The target is an oxidoreductase molybdopterin-binding domain-containing protein from Arcobacteraceae.

Target sequence: MKKIFLVLIVSLSLFANENYKVSTQVEVSGLVLNKLKLNVEELEKLSYFKSGSTPVICMSGETKDNVESYEGVLLKDILDKAVVDITSKKDFNKIYIQVVASDGYDAIFSYNEVFNTKLGDNIIVFYKKNGEYLKDYQGKIALISIDDIRNGPRHIKWLEKIVVGKI

Starting binder, the first baseline: SDREEYNKLLKYMAKESGFSEEKVYKAFYDFMQFLKKQGATLDEMMDLLEHHARKAAKEAGTSYGKDGKLAEKFFYLLYKLNQ

Predicted starting complex, target first:
């Protein structure tokens, strides 16, 4: 017997009967001075960013979607509120930001990618896609690094956590 | 064929979950129909299935691995055969 199938089958049944809840907030923690818990309303108050038209390109190079706009908050603005705990100015070369979905899918960014490259100008934590709030089955809050050459891999759905760590 | 692979996967998941084939089918079918009613695309359904499979693997203390991929393949075949 494989427990993954048992749990999966139960999980799908609960979802179909509306007894499954998706993540509704993002927790910011780790090497930060101010831990944050941000739902959609709190993200809307933090700052505002609206992207332009974005092809979503998987690792194969195939275009999976062409999104007219994302609306949300830049990752850098969230981290500015949390205040990354840097004890030495050179520590920024060793600091990483882990972004984690509620299902455990994750990715990392370096501090420098967020704050010291042009990629950071378009790493967005979004709650709207094409002018509409994300639905439960899409995840209420997601993240994408728009300017990655293949931006599908660092497209985190059901975003739950942003964890700041250091090598 | 698609039907043959579908039947193999249904039988395998029923055996390995301890549920009847009917219960496995119903779980995936109801999931699919619920999402169709909400206007989800196939890609959105497949993404959500992966989400559920990853959570299931985490709760079970195992990797998503090939069994997660088999569940996705079964769902894809169910969708395809139900068109």
């Amino acid at each position: 017997m494989k427990k993954i199938f048992l749990v999966l089958i139960v999980s799908l049944s609960l979802f179909a009967n509306e007894n499954y809840k998706v993540s509704t907030q993002v927790e910011v923690s780790g090497l930060v001075l101010n831990k944050l818990k941000l739902n959609v309303e709190e993200l809307e108050k933090l700052s505002y960013f609206k992207s332009g038209s974005t092809p979503v390109i998987c690792m194969s190079g195939e275009t999976k979607d062409n999104v007219e706009s994302y609306e949300g908050v830049l990752l850098k603005d969230i981290l500015d509120k949390a205040v990354v705990d840097i004890t030495s100015k050179k520590d920024f070369n060793k600091i990483y930001i882990q972004v984690v979905a509620s299902d455990g899918y994750d990715a990392i960014f370096s501090y420098n990618e967020v704050f010291n490259t042009k990629l950071g100008d378009n790493i967005i934590v979004f709650y709207k896609k094409n002018g509409e709030y994300l639905k439960d089955y899409q995840g209420k809050i997601a993240l994408i690094s728009i300017d990655d050459i293949r931006n599908g891999p660092r497209h985190i759905k059901w975003l739950e956590k942003i964890v700041v760590g250091k090598i | 064929s698609d039907r043959e692979e579908y039947n193999k996967l249904l039988k395998y998941m029923a055996k390995e979950s301890g549920f009847s084939e009917e219960k496995v089918y119903k779980a995936f079918y109801d999931f699919m129909q619920f999402l169709k009613k909400q206007g989800a695309t196939l890609d959105e359904m497949m993404d959500l299935l992966e989400h559920h499979a990853r959570k299931a693997a985490k709760e079970a203390g195992t990797s998503y691995g090939k069994d997660g991929k088999l569940a996705e393949k079964f769902f894809y075949l169910l969708y395809k055969l139900n068109q």

Nothing here is measured in a lab: the structures and the effect of every mutation are computer predictions.

What happens when the binder takes E to W at position 16 in helix 1, with A to N at position 53 and A to V at position 56 in helix 3?

Prediction: The variant underperforms in silico and is dropped. All three positions keep their partners, and W16 adds target M1, but binder H51 and H52 lose target Y20. Larger side chains against target V7 and L8 may displace helix 3, though no single mutation can be blamed.

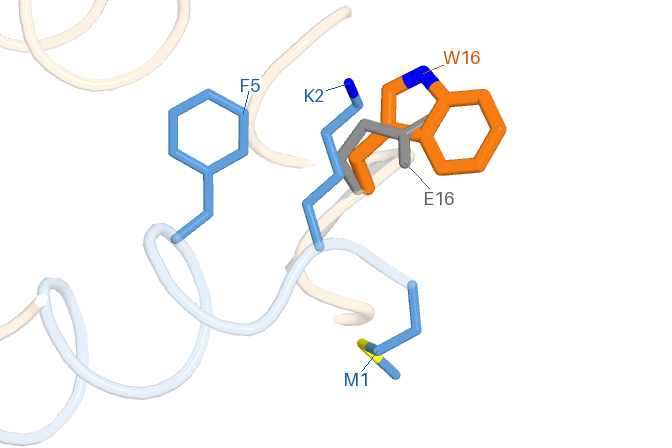
E to W at position 16 near target M1, K2 and F5, with the old binder laid onto the new pose (old side chain gray, new orange, target residues blue). Each close-up shows one of several predicted models, with close polar atoms joined by dashes; the text counts only contacts that most of the models share.

How does F to A at position 34, in helix 2, fare?

Prediction: It comes out about level, so the baseline stays. The ring rests against target F15, A16 and E18, whereas alanine only grazes F15 and A16. That packing appears dispensable.

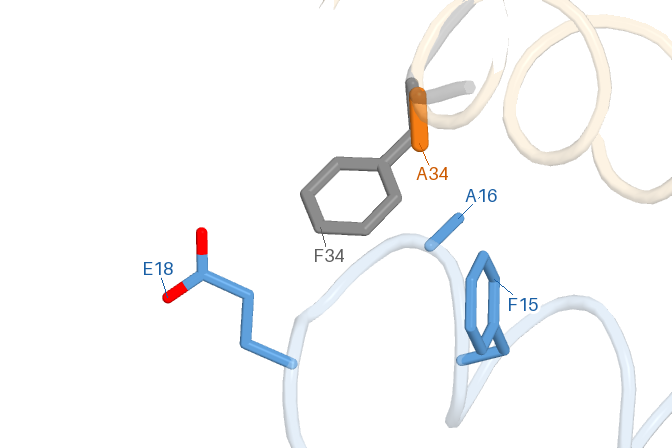
F to A at position 34, beside target F15, A16 and E18.

What about F to Y at position 34 and L to F at position 35 in helix 2, with D to N at position 67 in helix 4?

Prediction: The set is expected to hurt and is discarded. Y34 keeps only target F15, while F35 retains target F15 and Y137. Neutral N67 loses the salt bridge to target K2, and binder Y12 loses its hydrogen bond to that lysine. The missing charge is a plausible cause, but the bulkier helix 2 could also contribute.

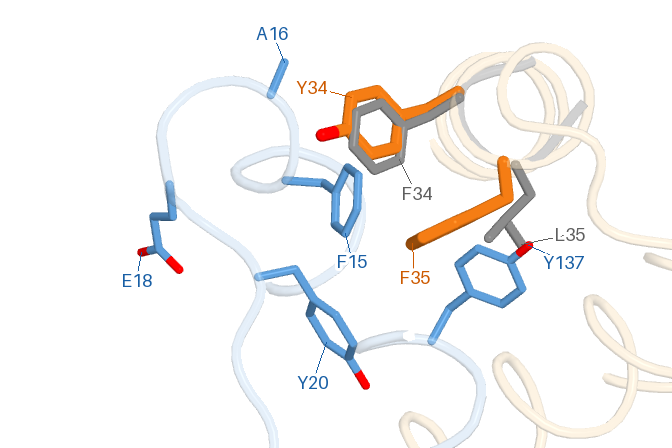
F to Y at position 34 and L to F at position 35, with target F15, A16, E18, Y20 and Y137.

Where does F to R at position 34 leave the design?

Prediction: It roughly ties with the baseline and is not kept. Arginine still lies against target F15 and E18, its long side chain perhaps standing in for the ring.

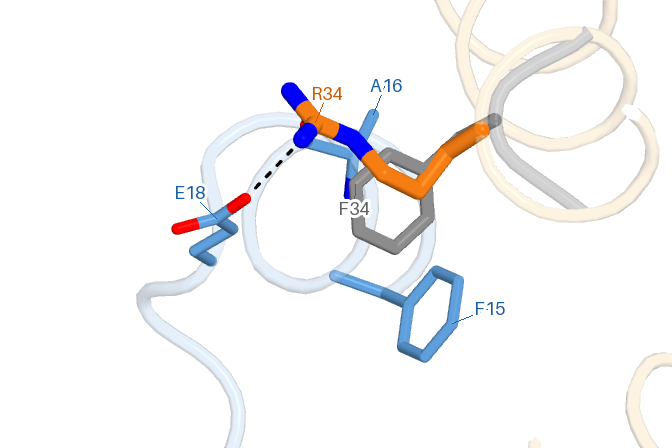
F to R at position 34, near target F15, A16 and E18.

What if F to A at position 34 is paired with Q to A at position 38, a turn along the helix?

Prediction: The computed result hardly moves, and the baseline stands. A34 again gives up most of the ring's packing, while A38 still meets target Y137, suggesting that the glutamine amide adds little.

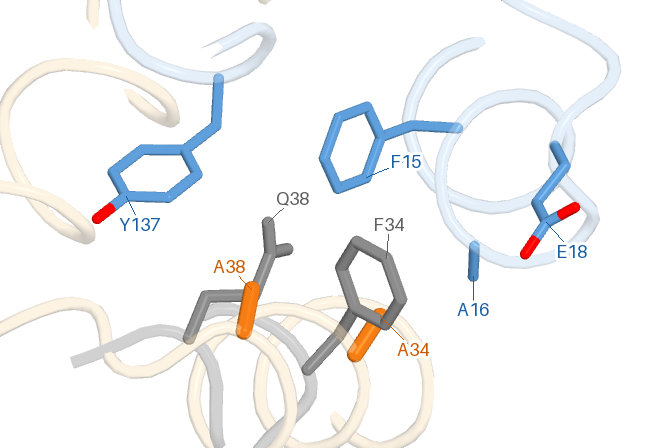
F to A at position 34 and Q to A at position 38, with target F15, A16, E18 and Y137.

What does D to N at position 30, in helix 2, do?

Prediction: It outperforms the baseline in silico and is carried forward. Either residue only brushes target A16, so direct contacts do not explain the gain. Removing the charge may subtly shift the fit: binder A27, F34 and L48 pick up target I9, Y20 and K157 respectively, while some other contacts lapse.

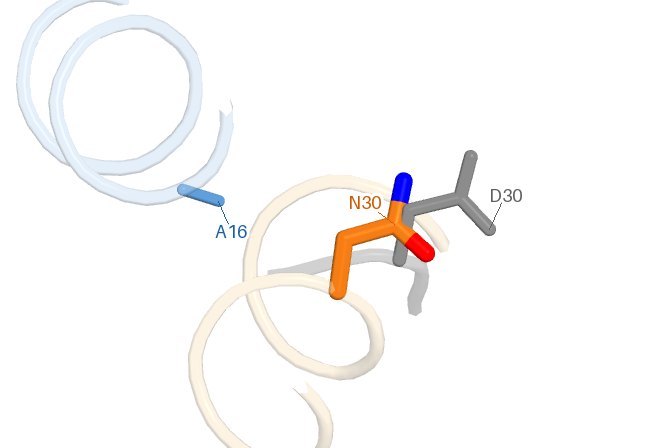
D to N at position 30, next to target A16.

How does the binder respond to G to F at position 39, in the loop after helix 2, with A to L at position 57 in helix 3?

Prediction: The pair comes out far behind and is rejected. In the baseline, G39 skims target Y137 and A57 sits against target I4. The variant cannot be placed reliably, so its contacts are unknown. The loop may need glycine's flexibility, or leucine may crowd I4.

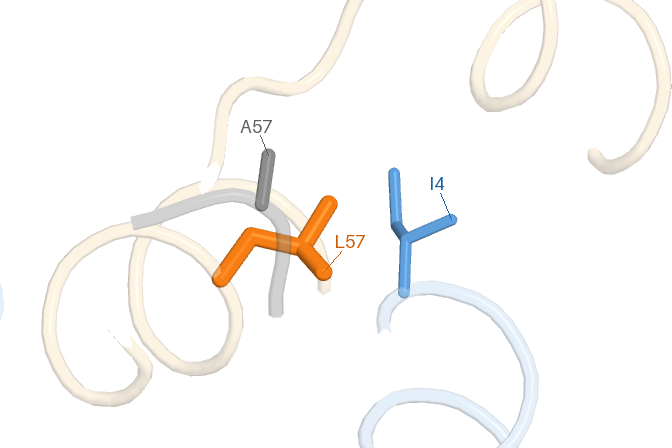
A to L at position 57 near target I4, with the variant laid onto the baseline's pose.

What follows from L to F at position 49 and H to F at position 52 in helix 3, plus K to R at position 69 in helix 4?

Prediction: These mutations are expected to help, and all join the baseline. F49 keeps target L12 and adds L8. F52 gives up a hydrogen bond to target S11 but adds W158 to its partners L12 and F15. R69 touches target M59, as lysine does. Nonpolar rings plausibly suit this leucine-rich, aromatic surface, though the trial does not separate their effects.

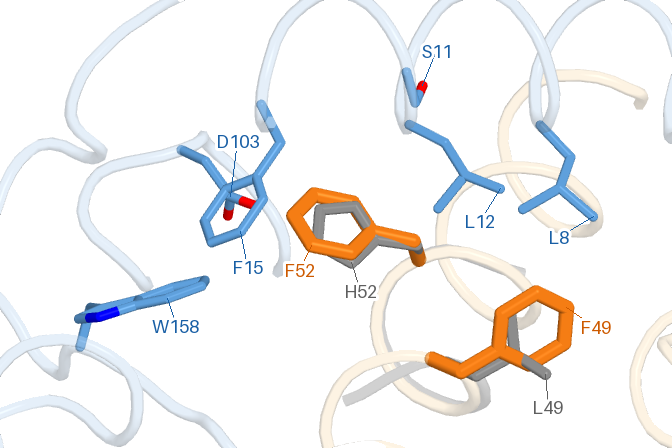
H to F at position 52 and L to F at position 49, among target L8, S11, L12, F15 and W158.

What is the effect of Q to F at position 38, in helix 2?

Prediction: It underperforms by a wide margin in silico, so glutamine stays. Both residues contact target Y137, and the contacts leave the drop unexplained. Since alanine is tolerated here in an earlier trial, the ring's bulk may be the difficulty.

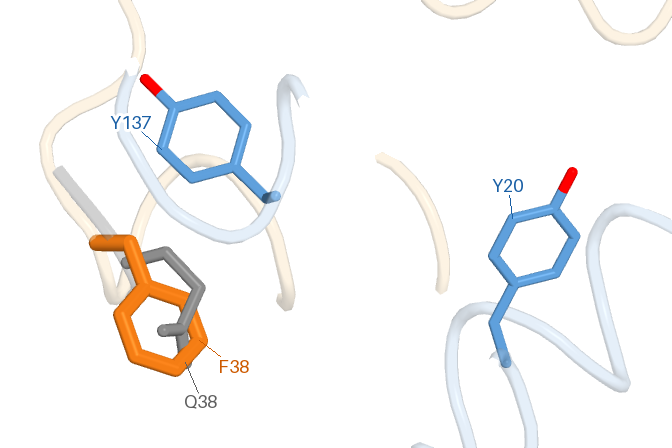
Q to F at position 38, with target Y20 and Y137.

How do F to Y at position 19 in the first loop, L to R at position 35 in helix 2 and E to R at position 44 in helix 3 fare together?

Prediction: They fall far behind the baseline and are set aside. No dependable model of the complex emerges. In the baseline, F19 nestles against target L6, I9 and V10, L35 meets target F15 and Y137, and E44 hydrogen bonds to Y137. A hydroxyl or charge in those greasy patches could be costly, as could the charge reversal at position 44.

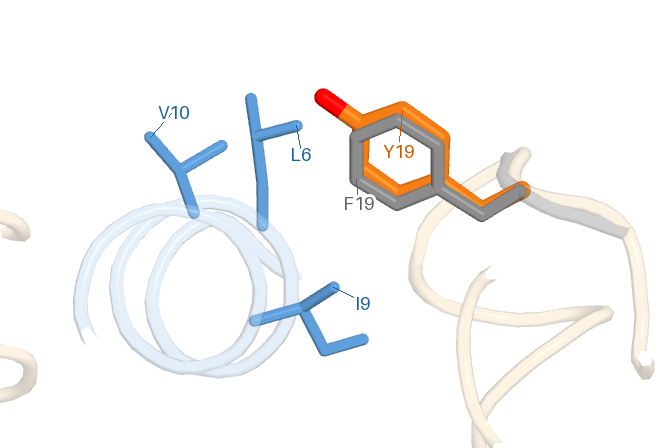
F to Y at position 19 near target L6, I9 and V10, with the variant laid onto the baseline's pose.

What comes of E to D at position 16, E to K at position 59 and Y to V at position 76, in helices 1, 3 and 4?

Prediction: The combination is expected to hurt and is not adopted. The shorter D16 keeps target F5 but loses its packing and backbone hydrogen bond with target K2, whose polar links to binder Y12 and D67 also go. K59 still meets target V7, and position 76 has no stable partner either way, so the loosening around K2 seems the likeliest cause.

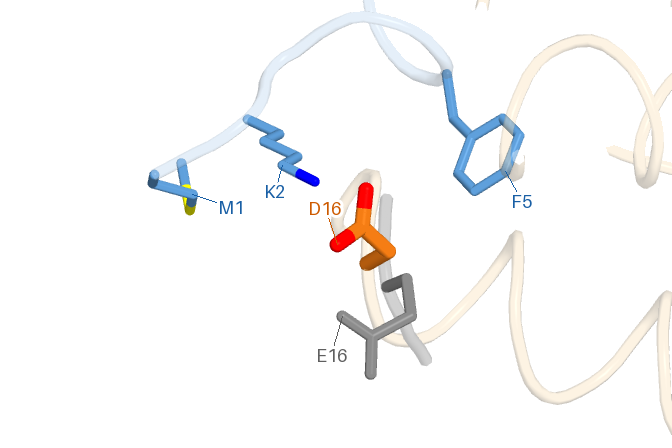
E to D at position 16, beside target M1, K2 and F5.

What does H to F at position 51, in helix 3, bring?

Prediction: The variant comes out behind, and histidine remains. H51 hydrogen bonds to target D103 and lies against Y105, K157 and W158. Phenylalanine touches target V22, S102, D103 and W158 but cannot make that bond, which suggests that this site prefers a polar ring.

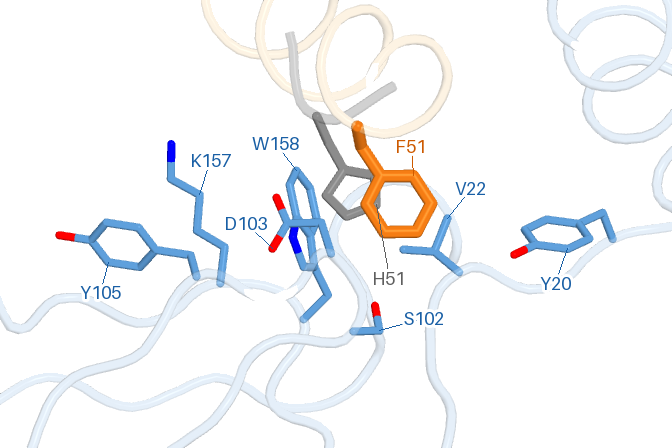
H to F at position 51, among target V22, S102, D103, Y105, K157 and W158.

How about S to I at position 17, in helix 1?

Prediction: Little changes in silico, and serine is retained. Isoleucine extends the contact with target F5 to M1 and L6, but binder Y12 loses its hydrogen bond to target K2 and binder F19 loses target V10. Gains and losses may cancel.

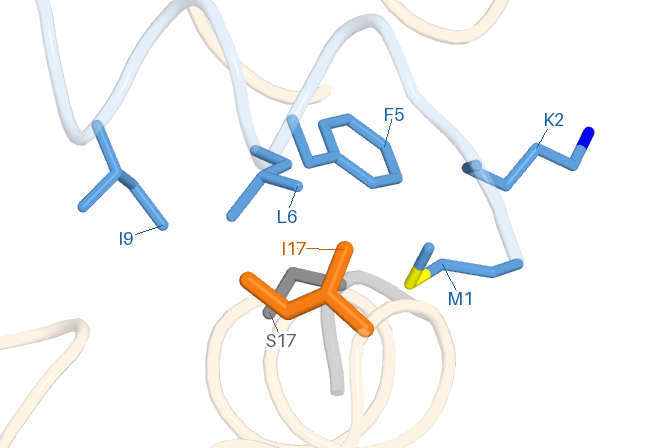
S to I at position 17, with target M1, K2, F5, L6 and I9.

What happens with Y to F at position 12 in helix 1 and Y to R at position 76 in helix 4?

Prediction: The pair finishes about even and is left out. F12 keeps target F5 but lacks the hydroxyl that bonds to target K2, while R76 scarcely reaches target E62. That hydrogen bond looks expendable, although new contacts, including a salt bridge from binder D47 to target K64, may compensate.

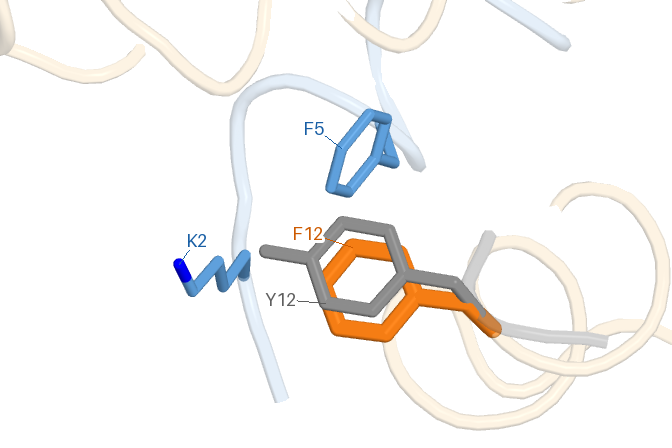
Y to F at position 12, near target K2 and F5.

Does A to G at position 27, in helix 2, change the outcome?

Prediction: No clear effect is expected, and the baseline holds. Without the methyl group, this position loses target I9 and only skims L12 and S13, so the I9 contact seems minor or is offset by new polar contacts elsewhere.

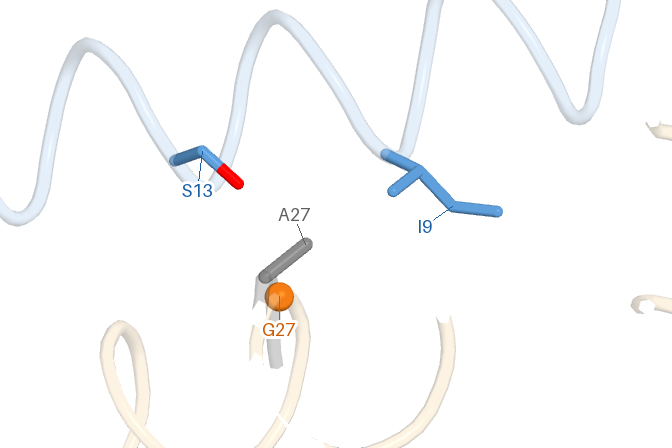
A to G at position 27, with target I9 and S13.

And A to D at position 27?

Prediction: It is also roughly neutral and is not taken up. Aspartate touches target I9 as alanine does, perhaps with its charge turned toward solvent.

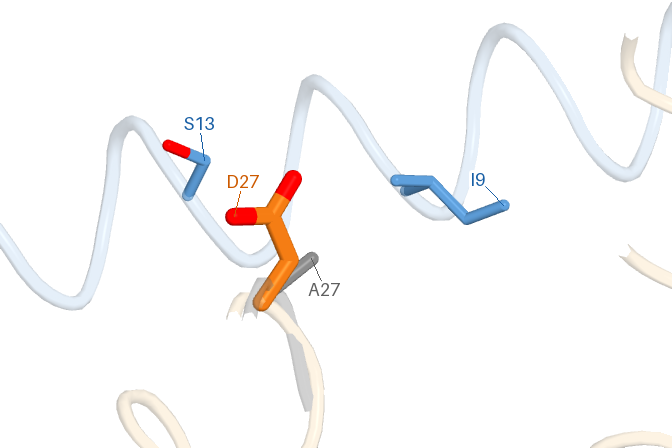
A to D at position 27, with target I9 and S13.

What does Y to N at position 76, in helix 4, do?

Prediction: The variant performs much like the baseline, which stays. Tyrosine has no lasting target contact and asparagine just grazes target E62, consistent with a position at the fringe of the interface.

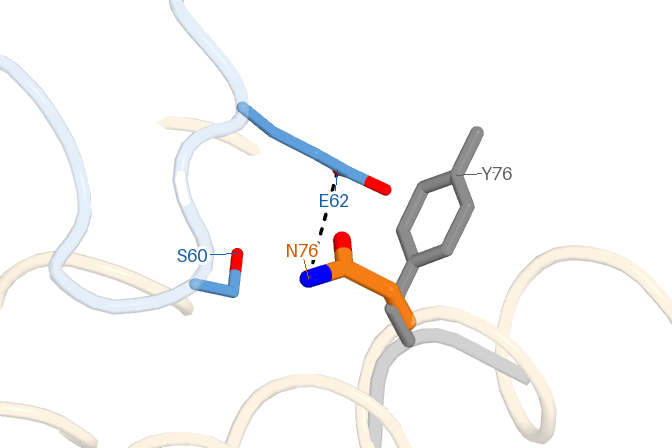
Y to N at position 76, near target S60 and E62.

How do L to I at position 48 and K to Q at position 58, both in helix 3, fare?

Prediction: They come out far ahead, and both are kept. Leucine contacts target F15, K157 and W158, whereas isoleucine contacts F15, Y137 and Q138, and neighboring binder D47 gains packing and a backbone hydrogen bond with target K157. Q58 keeps lysine's contact with target Y105 and its bond to the backbone of target D106, while replacing the D106 salt bridge with a hydrogen bond. Helix 3 may seat better as a result, but neither mutation is tested alone.

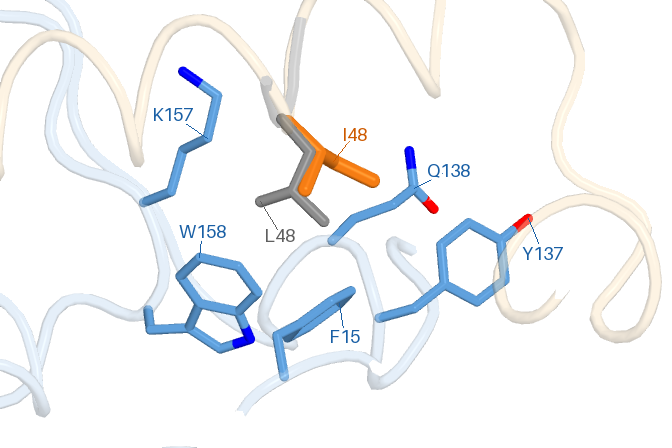
L to I at position 48, among target F15, Y137, Q138, K157 and W158.

This design is the best overall, far ahead of the start in the prediction and with a confidently modelled interface. It carries the new residues N30, I48, F49, F52, Q58 and R69.

Final binder: SDREEYNKLLKYMAKESGFSEEKVYKAFYNFMQFLKKQGATLDEMMDIFEHFARKAAQEAGTSYGKDGRLAEKFFYLLYKLNQ

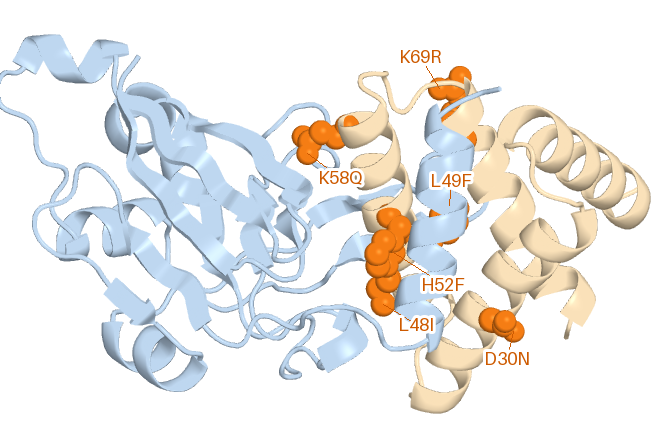
The whole final complex, with the target pale blue, the binder pale orange and side chains that differ from the start as orange spheres.

For this target, the predictions favor a nonpolar cradle around its helix from I4 to A16. Binder F19 covers target L6, I9 and V10, while binder F28, F31, F49 and F52 gather around target L12. Aliphatic L35 and I48 on the binder span target F15 and Y137. Small residues look safest at binder positions 53, 56 and 57, as does glycine at 39, though that evidence comes from combined mutations.

Around this core, the predictions favor matched polar partners: binder E16 and D67 for target K2, binder D47 for target K157, binder H51 for target D103, and binder Q58 for target D106. Asparagine is preferred to aspartate at binder position 30, while positions 17, 27 and 34 tolerate the single mutations tried. The changes to avoid, as computed, are phenylalanine at 38 or 51 and, less certainly, loosening the hold on target K2 or bringing polar groups into the nonpolar patches at binder positions 19 and 35.